Designing a minibinder against a Paracoccaceae deaminase

The target is a Paracoccaceae deaminase, or possibly one domain of it: MLPEVHVFIAMSLDGYIADTGGGLDWLVMLPAPDDEDHGYAAFYERVDCLLIGANTFRSLLGYRDWPYDKPVTVLSASLSERDVPPALRGRVTILDATPEAALTLLARDGAKRVYLDGGQLVSSCLRDGLVQRMTLTRLPVLLGSGIPLFTDPGPQYMIHLDTRSWPHGFVQSVYQVIP

The starting binder has 76 residues: GGWWVFRLLLRKFRKSKLTPEERRVLDEYEAANREAVREIERVYREGVRRGDEALRRAMERFFRAARPIYRKLKRP

Modelled complex:
Amino acid sequence: MLPEVHVFIAMSLDGYIADTGGGLDWLVMLPAPDDEDHGYAAFYERVDCLLIGANTFRSLLGYRDWPYDKPVTVLSASLSERDVPPALRGRVTILDATPEAALTLLARDGAKRVYLDGGQLVSSCLRDGLVQRMTLTRLPVLLGSGIPLFTDPGPQYMIHLDTRSWPHGFVQSVYQVIP
Amino acid sequence: GGWWVFRLLLRKFRKSKLTPEERRVLDEYEAANREAVREIERVYREGVRRGDEALRRAMERFFRAARPIYRKLKRP
């Protein structure tokens, strides 16, 4: 029995989730109302835990603070628990497993909904039929190069559930993935 | 992902004990963001005008204010 896997991610108009170094400084250059979260709090509230890739984990360690207050599993064959800073011990787990095996373990531990993040991991999970829903937010910026959201996800067909736009240029669409 | 990581990190930075320099950088960023949003929303409501100077100036101020805040979110 596998949990529901949901993607909630923003991208440049041309499909990138980070600059070539994995950085997010281009996002800082986008004005947005302080009190508009584009549905994130409601989404995050229903998530039991996160599953992210090693590159995402390394990028997040470059910031002074850790963004998440729910358990995070990092998929990596090369990282180990010693790579987890002491402040994150007990909150971040390194796991050397396939995405499906990782999701099986998370479901066994009671997870019903997993927040999936990281471009290569998202594409891998899409290829394996493991993703149920994606909330994709297009931003009013062309990045030109960077880490793409999708790398060889295969053909994936979806049901469009909703689209919303905001005056500050964000356009958000929700898709259910057809297995 | 990314956008909400940025927003969560900014929220944590705002709530932390800030040096006077960090407080000044944050205050300028937040003021510039509010001004840019206000002008964007005005143009959206009223329609785009060629050469809208107030929006252009607000965006220039926002870009100048936004660059320093990102550095403050990174680990030294």

The binder's first helix lies against target strand residues Phe8 to Ala10, helical Tyr40 and the loop from Tyr63 to Pro67. Its second and third helices flank the target stretch from Leu24 to Asp34. All structures and binding outcomes here are computed, and none is measured. Each candidate makes substitutions in the incumbent, the best design so far, and is compared with it.

1. What does K12P + F13Y + R67F do? Predicted binding is far weaker, with no reliable placement on the target. In the incumbent, Lys12 lies along target Asp65 to Pro67, Phe13 meets target Arg64, and Arg67 meets target Met29. Proline could disrupt the first helix, but the substitutions cannot be judged separately.

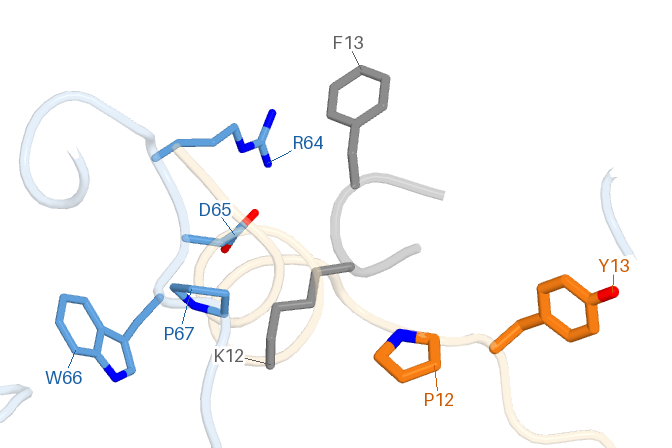
K12P and F13Y overlaid on the incumbent's pose near target Arg64 to Pro67, with old side chains gray, new ones orange and target residues blue. Here and below, any dashes link polar atoms that lie close in one sampled model; a bond that most other predictions lack is treated as absent in the text.

2. How does K12L fare alone? It makes predicted binding much weaker and leaves the pose uncertain. Leucine suits helices, so the likelier problem is losing lysine's reach and positive charge beside target Asp65.

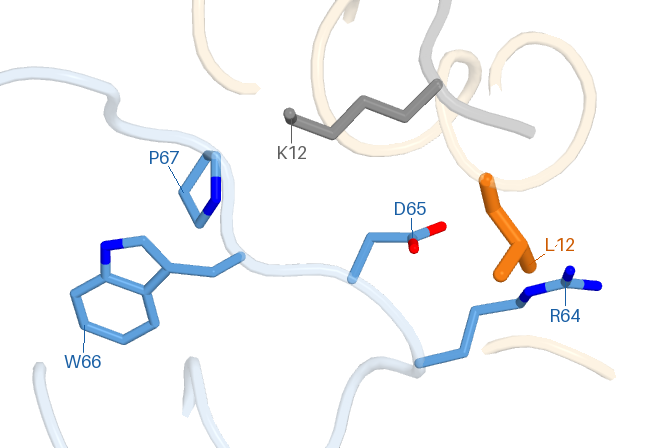
K12L overlaid on the incumbent's pose beside target Arg64 to Pro67.

3. What about W4F, in the first helix? Predicted binding is stronger, and this candidate becomes the incumbent. Phenylalanine keeps tryptophan's contacts with target Phe8, Ala10 and Tyr40, gives up Ile9 and a hydrogen bond to Asp37's backbone, and adds His38 and Thr137. Elsewhere, binder Ile40 gains target His168, while binder Arg7 loses its salt bridge to Asp34. The smaller ring probably fits this largely hydrophobic pocket better.

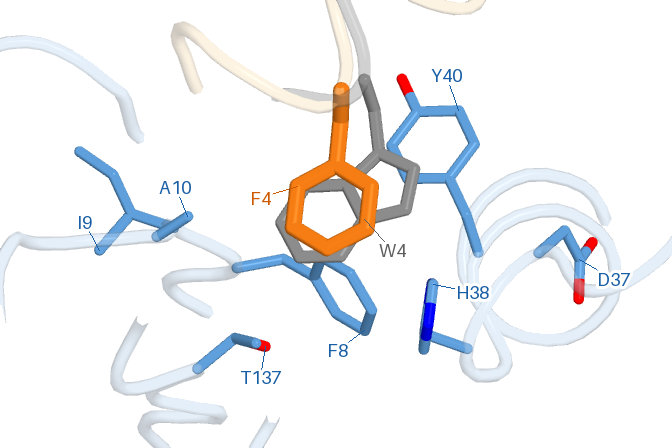
W4F among target Phe8, Ala10, His38, Tyr40 and Thr137.

4. Does A36D + E41R + R67Q help? Predicted binding falls sharply, and no dependable pose emerges. The original side chains rest on target Pro31, Pro167 and Met29, respectively. Aspartate against a nonpolar proline may be costly, though it is not tested alone.

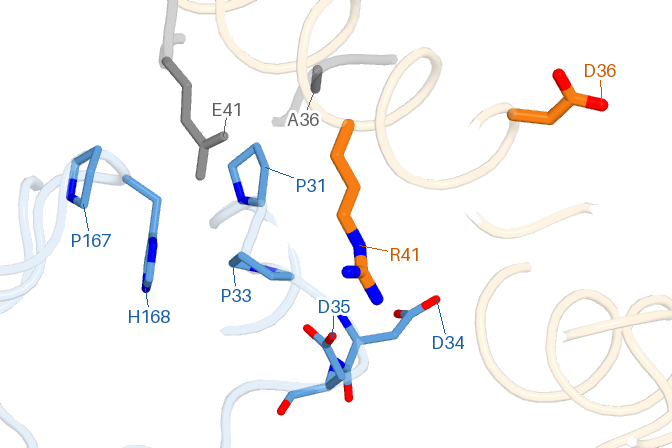
A36D and E41R overlaid on the incumbent's pose near target Pro31 and Pro167.

5. What follows from V5M + K12H + M59W? The candidate is predicted to bind far more weakly, and its position is unresolved. Binder Val5 had touched target Leu60, and binder Met59 target Pro31. Larger replacements could crowd both spots, and the lysine beside target Asp65 is gone again.

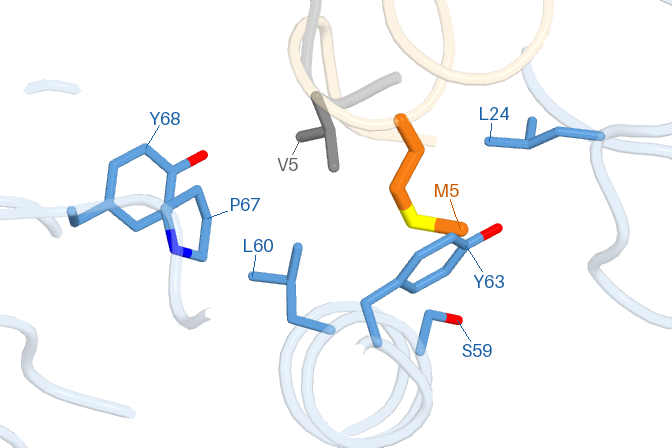
V5M near target Leu60, Tyr63 and Pro67.

6. Is R67S, in the third helix, an improvement? No, predicted binding is much weaker, with no trustworthy pose. Arginine's long stem lies against target Met29. Serine is probably too short to replace that contact, and it favors helices less.

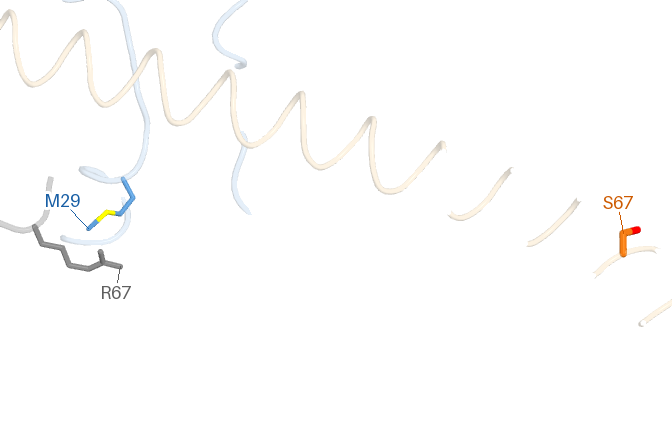
R67S overlaid on the incumbent's pose beside target Met29.

7. How does F62M compare? Predicted binding is about the same, so the incumbent stays. Phenylalanine spans target Val28 to Pro31, whereas methionine keeps only Met29 and Pro31. Binder Gly1 also loses a backbone hydrogen bond to target Phe8. A flexible hydrophobic chain apparently suffices here.

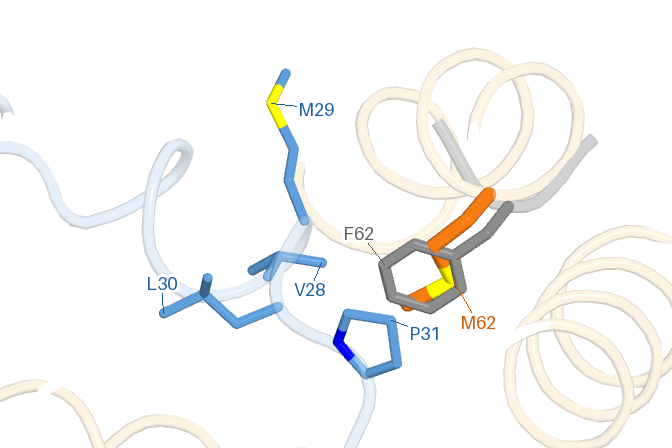
F62M against target Val28 to Pro31.

8. What happens with F4G + L9I + F13L? Predicted binding becomes far weaker, and the complex cannot be modelled with confidence. Glycine removes the ring from the pocket by target Phe8 and Tyr40, a plausible cause. However, the side chains facing target Tyr63 to Pro67 are reshaped too.

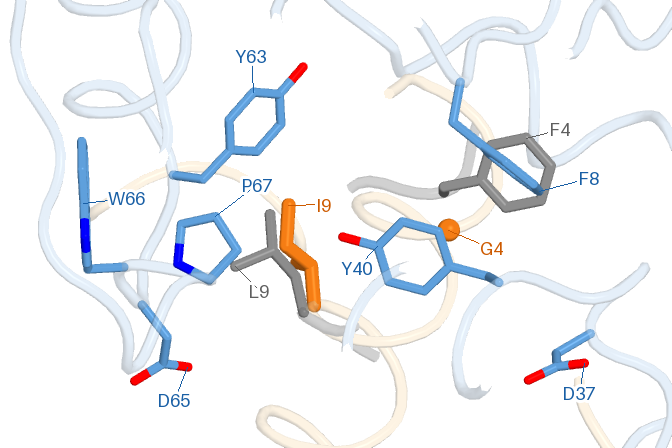
F4G and L9I near target Phe8, Tyr40, Tyr63 and Pro67.

9. And L9I + F62L + R75H? This combination gives much weaker predicted binding. Binder Ile9 keeps target Tyr63 but loses Asp65 and Pro67, and binder Leu62 holds only Pro31. His75 just grazes target Gly62, where arginine had hydrogen-bonded to the backbone from Leu61 to Tyr63. A new salt bridge from binder Arg14 to target Asp34 evidently does not offset these losses.

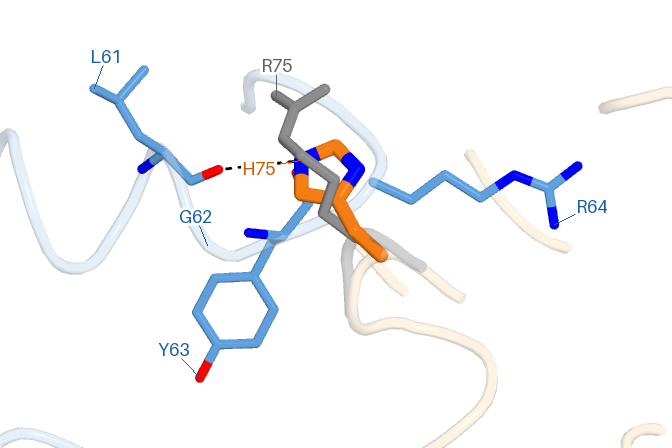
R75H beside target Leu61 to Arg64.

10. What is the effect of F63G? Predicted binding drops steeply, leaving no credible pose. The binder's ring had covered target Met29. Glycine removes that hydrophobic contact and may also loosen the third helix.

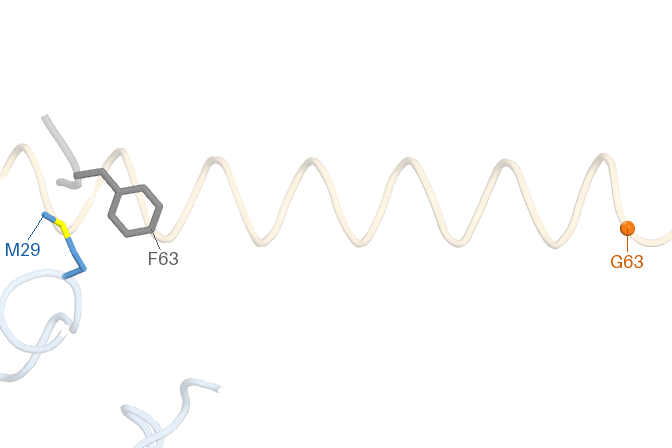
F63G overlaid on the incumbent's pose beside target Met29.

11. Where does R7P + A36Q + L73I lead? It leads to far weaker predicted binding and an uncertain arrangement. In the incumbent, Arg7 hydrogen-bonds to target Pro33's backbone, Ala36 touches target Pro31, and Leu73 pairs its backbone with target Arg64. Proline cannot supply arginine's bond and may kink the helix, though the other substitutions could contribute.

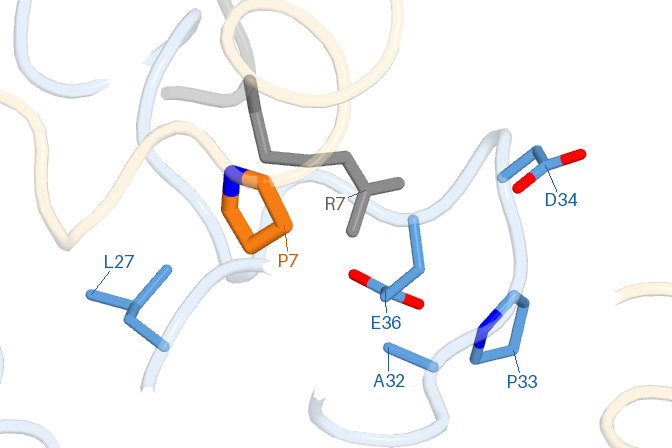
R7P near target Ala32, Pro33 and Asp34.

12. Does L8Y suit the first helix? Predicted binding is much weaker with it. Leucine nestles among target Tyr40, Pro67 and Tyr68, while tyrosine retains only Pro67. Binder Gly1 loses its hydrogen bonds to target Phe8 and Tyr115, and binder Phe4 loses target His38, suggesting that the bulkier ring displaces the helix.

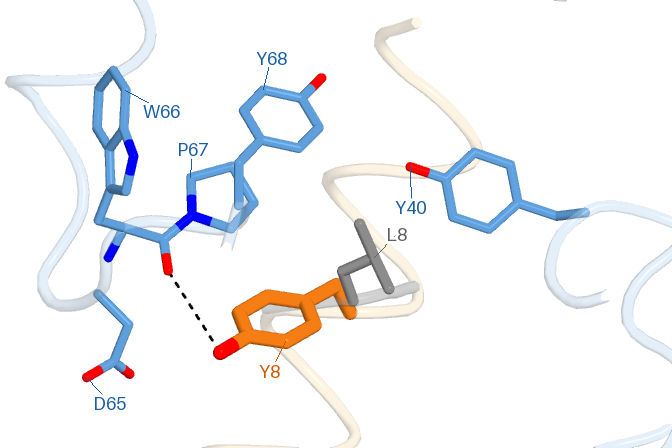
L8Y near target Tyr40, Pro67 and Tyr68.

13. What of L9S, one position along? Far weaker binding is predicted, without a convincing pose. Leucine fills the space against target Tyr63, Asp65 and Pro67, which small, polar serine probably leaves empty.

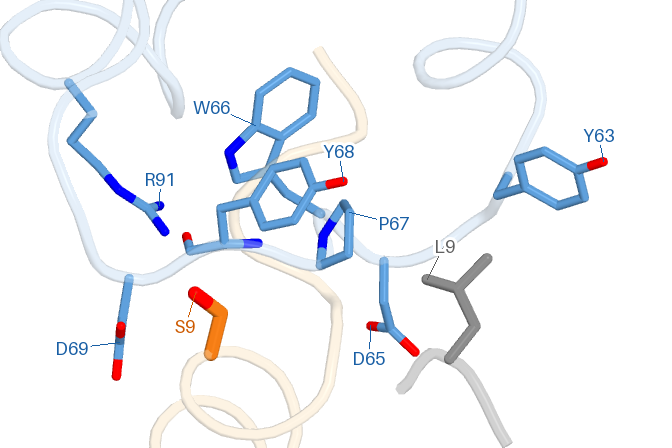
L9S overlaid on the incumbent's pose near target Tyr63, Asp65 and Pro67.

14. What does Y70F change? Predicted binding is stronger, making this the new incumbent. The ring still contacts target Leu24, Asp25, Val28 and Tyr63, but the hydrogen bond to Tyr63 disappears. The contacts do not explain the gain, although burying a hydroxyl may cost more than that bond repays.

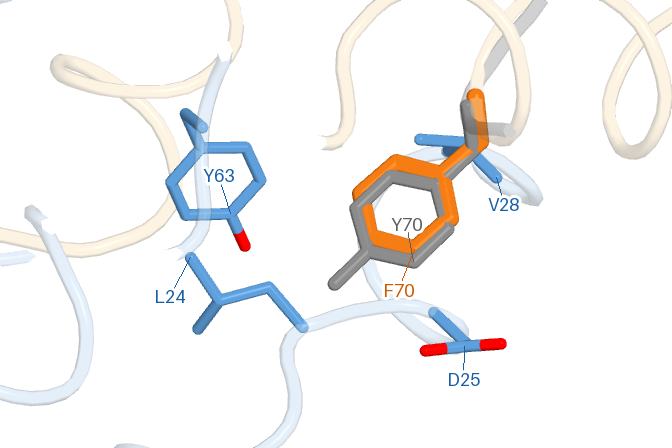
Y70F among target Leu24, Asp25, Val28 and Tyr63.

15. How does F4R + I40T + R67E perform? Its predicted binding is far weaker, and its placement is unreliable. Arginine brings charge to the pocket by target Phe8, threonine shrinks the side chain facing target Pro31 and His168, and glutamate shortens the one facing target Met29. Any of these could be responsible.

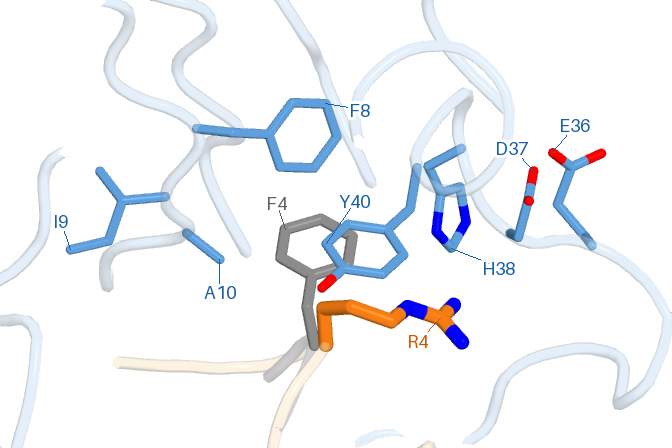
F4R near target Phe8, Ala10, His38 and Tyr40.

16. What comes of L9P + V37I + L73A? Much weaker predicted binding results, with no settled pose. Proline replaces the leucine facing target Tyr63 and Pro67 and probably distorts the helix. That obscures the effects of enlarging binder Val37 against target Pro31 to Pro33 and trimming binder Leu73 near target Arg64.

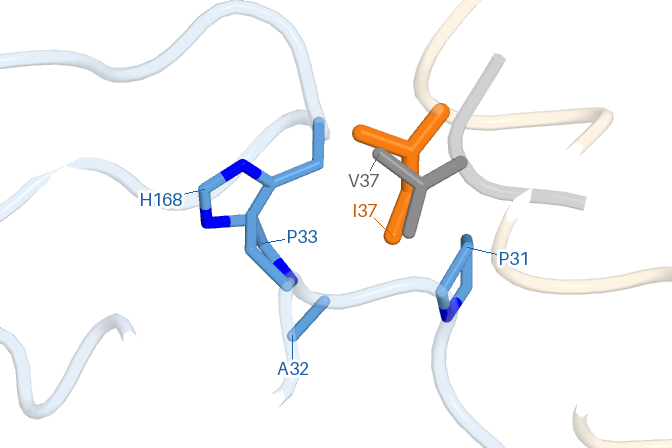
V37I beside target Pro31, Ala32 and Pro33.

17. Does E39Q + K72L + K74L make a difference? Yes, predicted binding is stronger, and the candidate takes over as incumbent. Like the residues they replace, Gln39 has no lasting target contact, Leu72 only brushes target Arg64, and Leu74 rests on target Tyr63. Binder Gly1 loses its bond to target Tyr115, and binder Glu30 no longer sits near the like charge of target Asp34. Less repulsion or a more hydrophobic neighbor for Tyr63 might help, but no substitution can be credited alone.

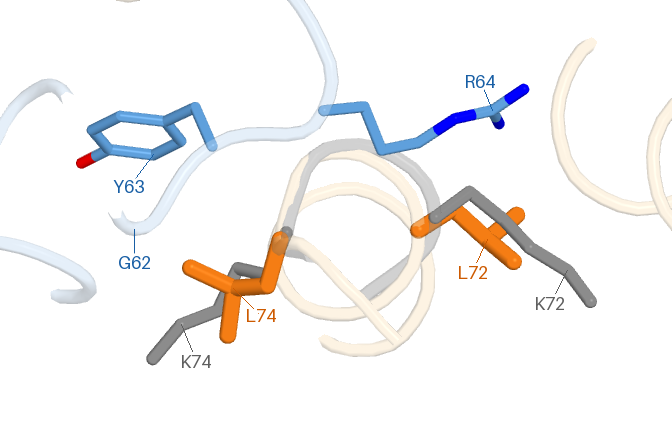
K72L and K74L near target Gly62, Tyr63 and Arg64.

The best design carries W4F + E39Q + Y70F + K72L + K74L. It has a confidently modelled interface and far stronger predicted binding than the start.

Its sequence is: GGWFVFRLLLRKFRKSKLTPEERRVLDEYEAANREAVRQIERVYREGVRRGDEALRRAMERFFRAARPIFRLLLRP

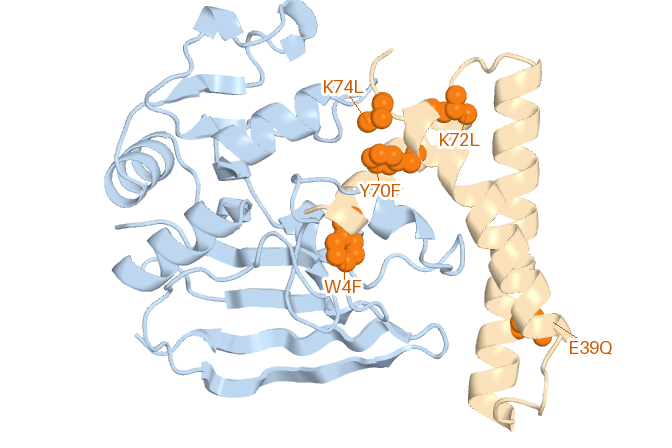
The final complex, with the target pale blue, the binder pale orange and side chains that differ from the start as orange spheres.

The predictions favor a first helix with closely fitting hydrophobic side chains: Phe4 in the pocket by target Phe8 and Tyr40, and Leu8 and Leu9 around target Pro67. They also favor binder Lys12 beside target Asp65. On the third helix, they favor Phe63 and the long Arg67 over target Met29, phenylalanine or methionine at binder position 62, and Phe70 between target Val28 and Tyr63. Binder Leu74 and the backbone-binding Arg75 are worth keeping, though neither is tested alone.

The predictions argue against tyrosine at binder position 8, leucine at 12, and very small residues at 9, 63 or 67. Prolines in the first helix and charge at position 4 also look unfavorable, but that evidence comes only from combined substitutions.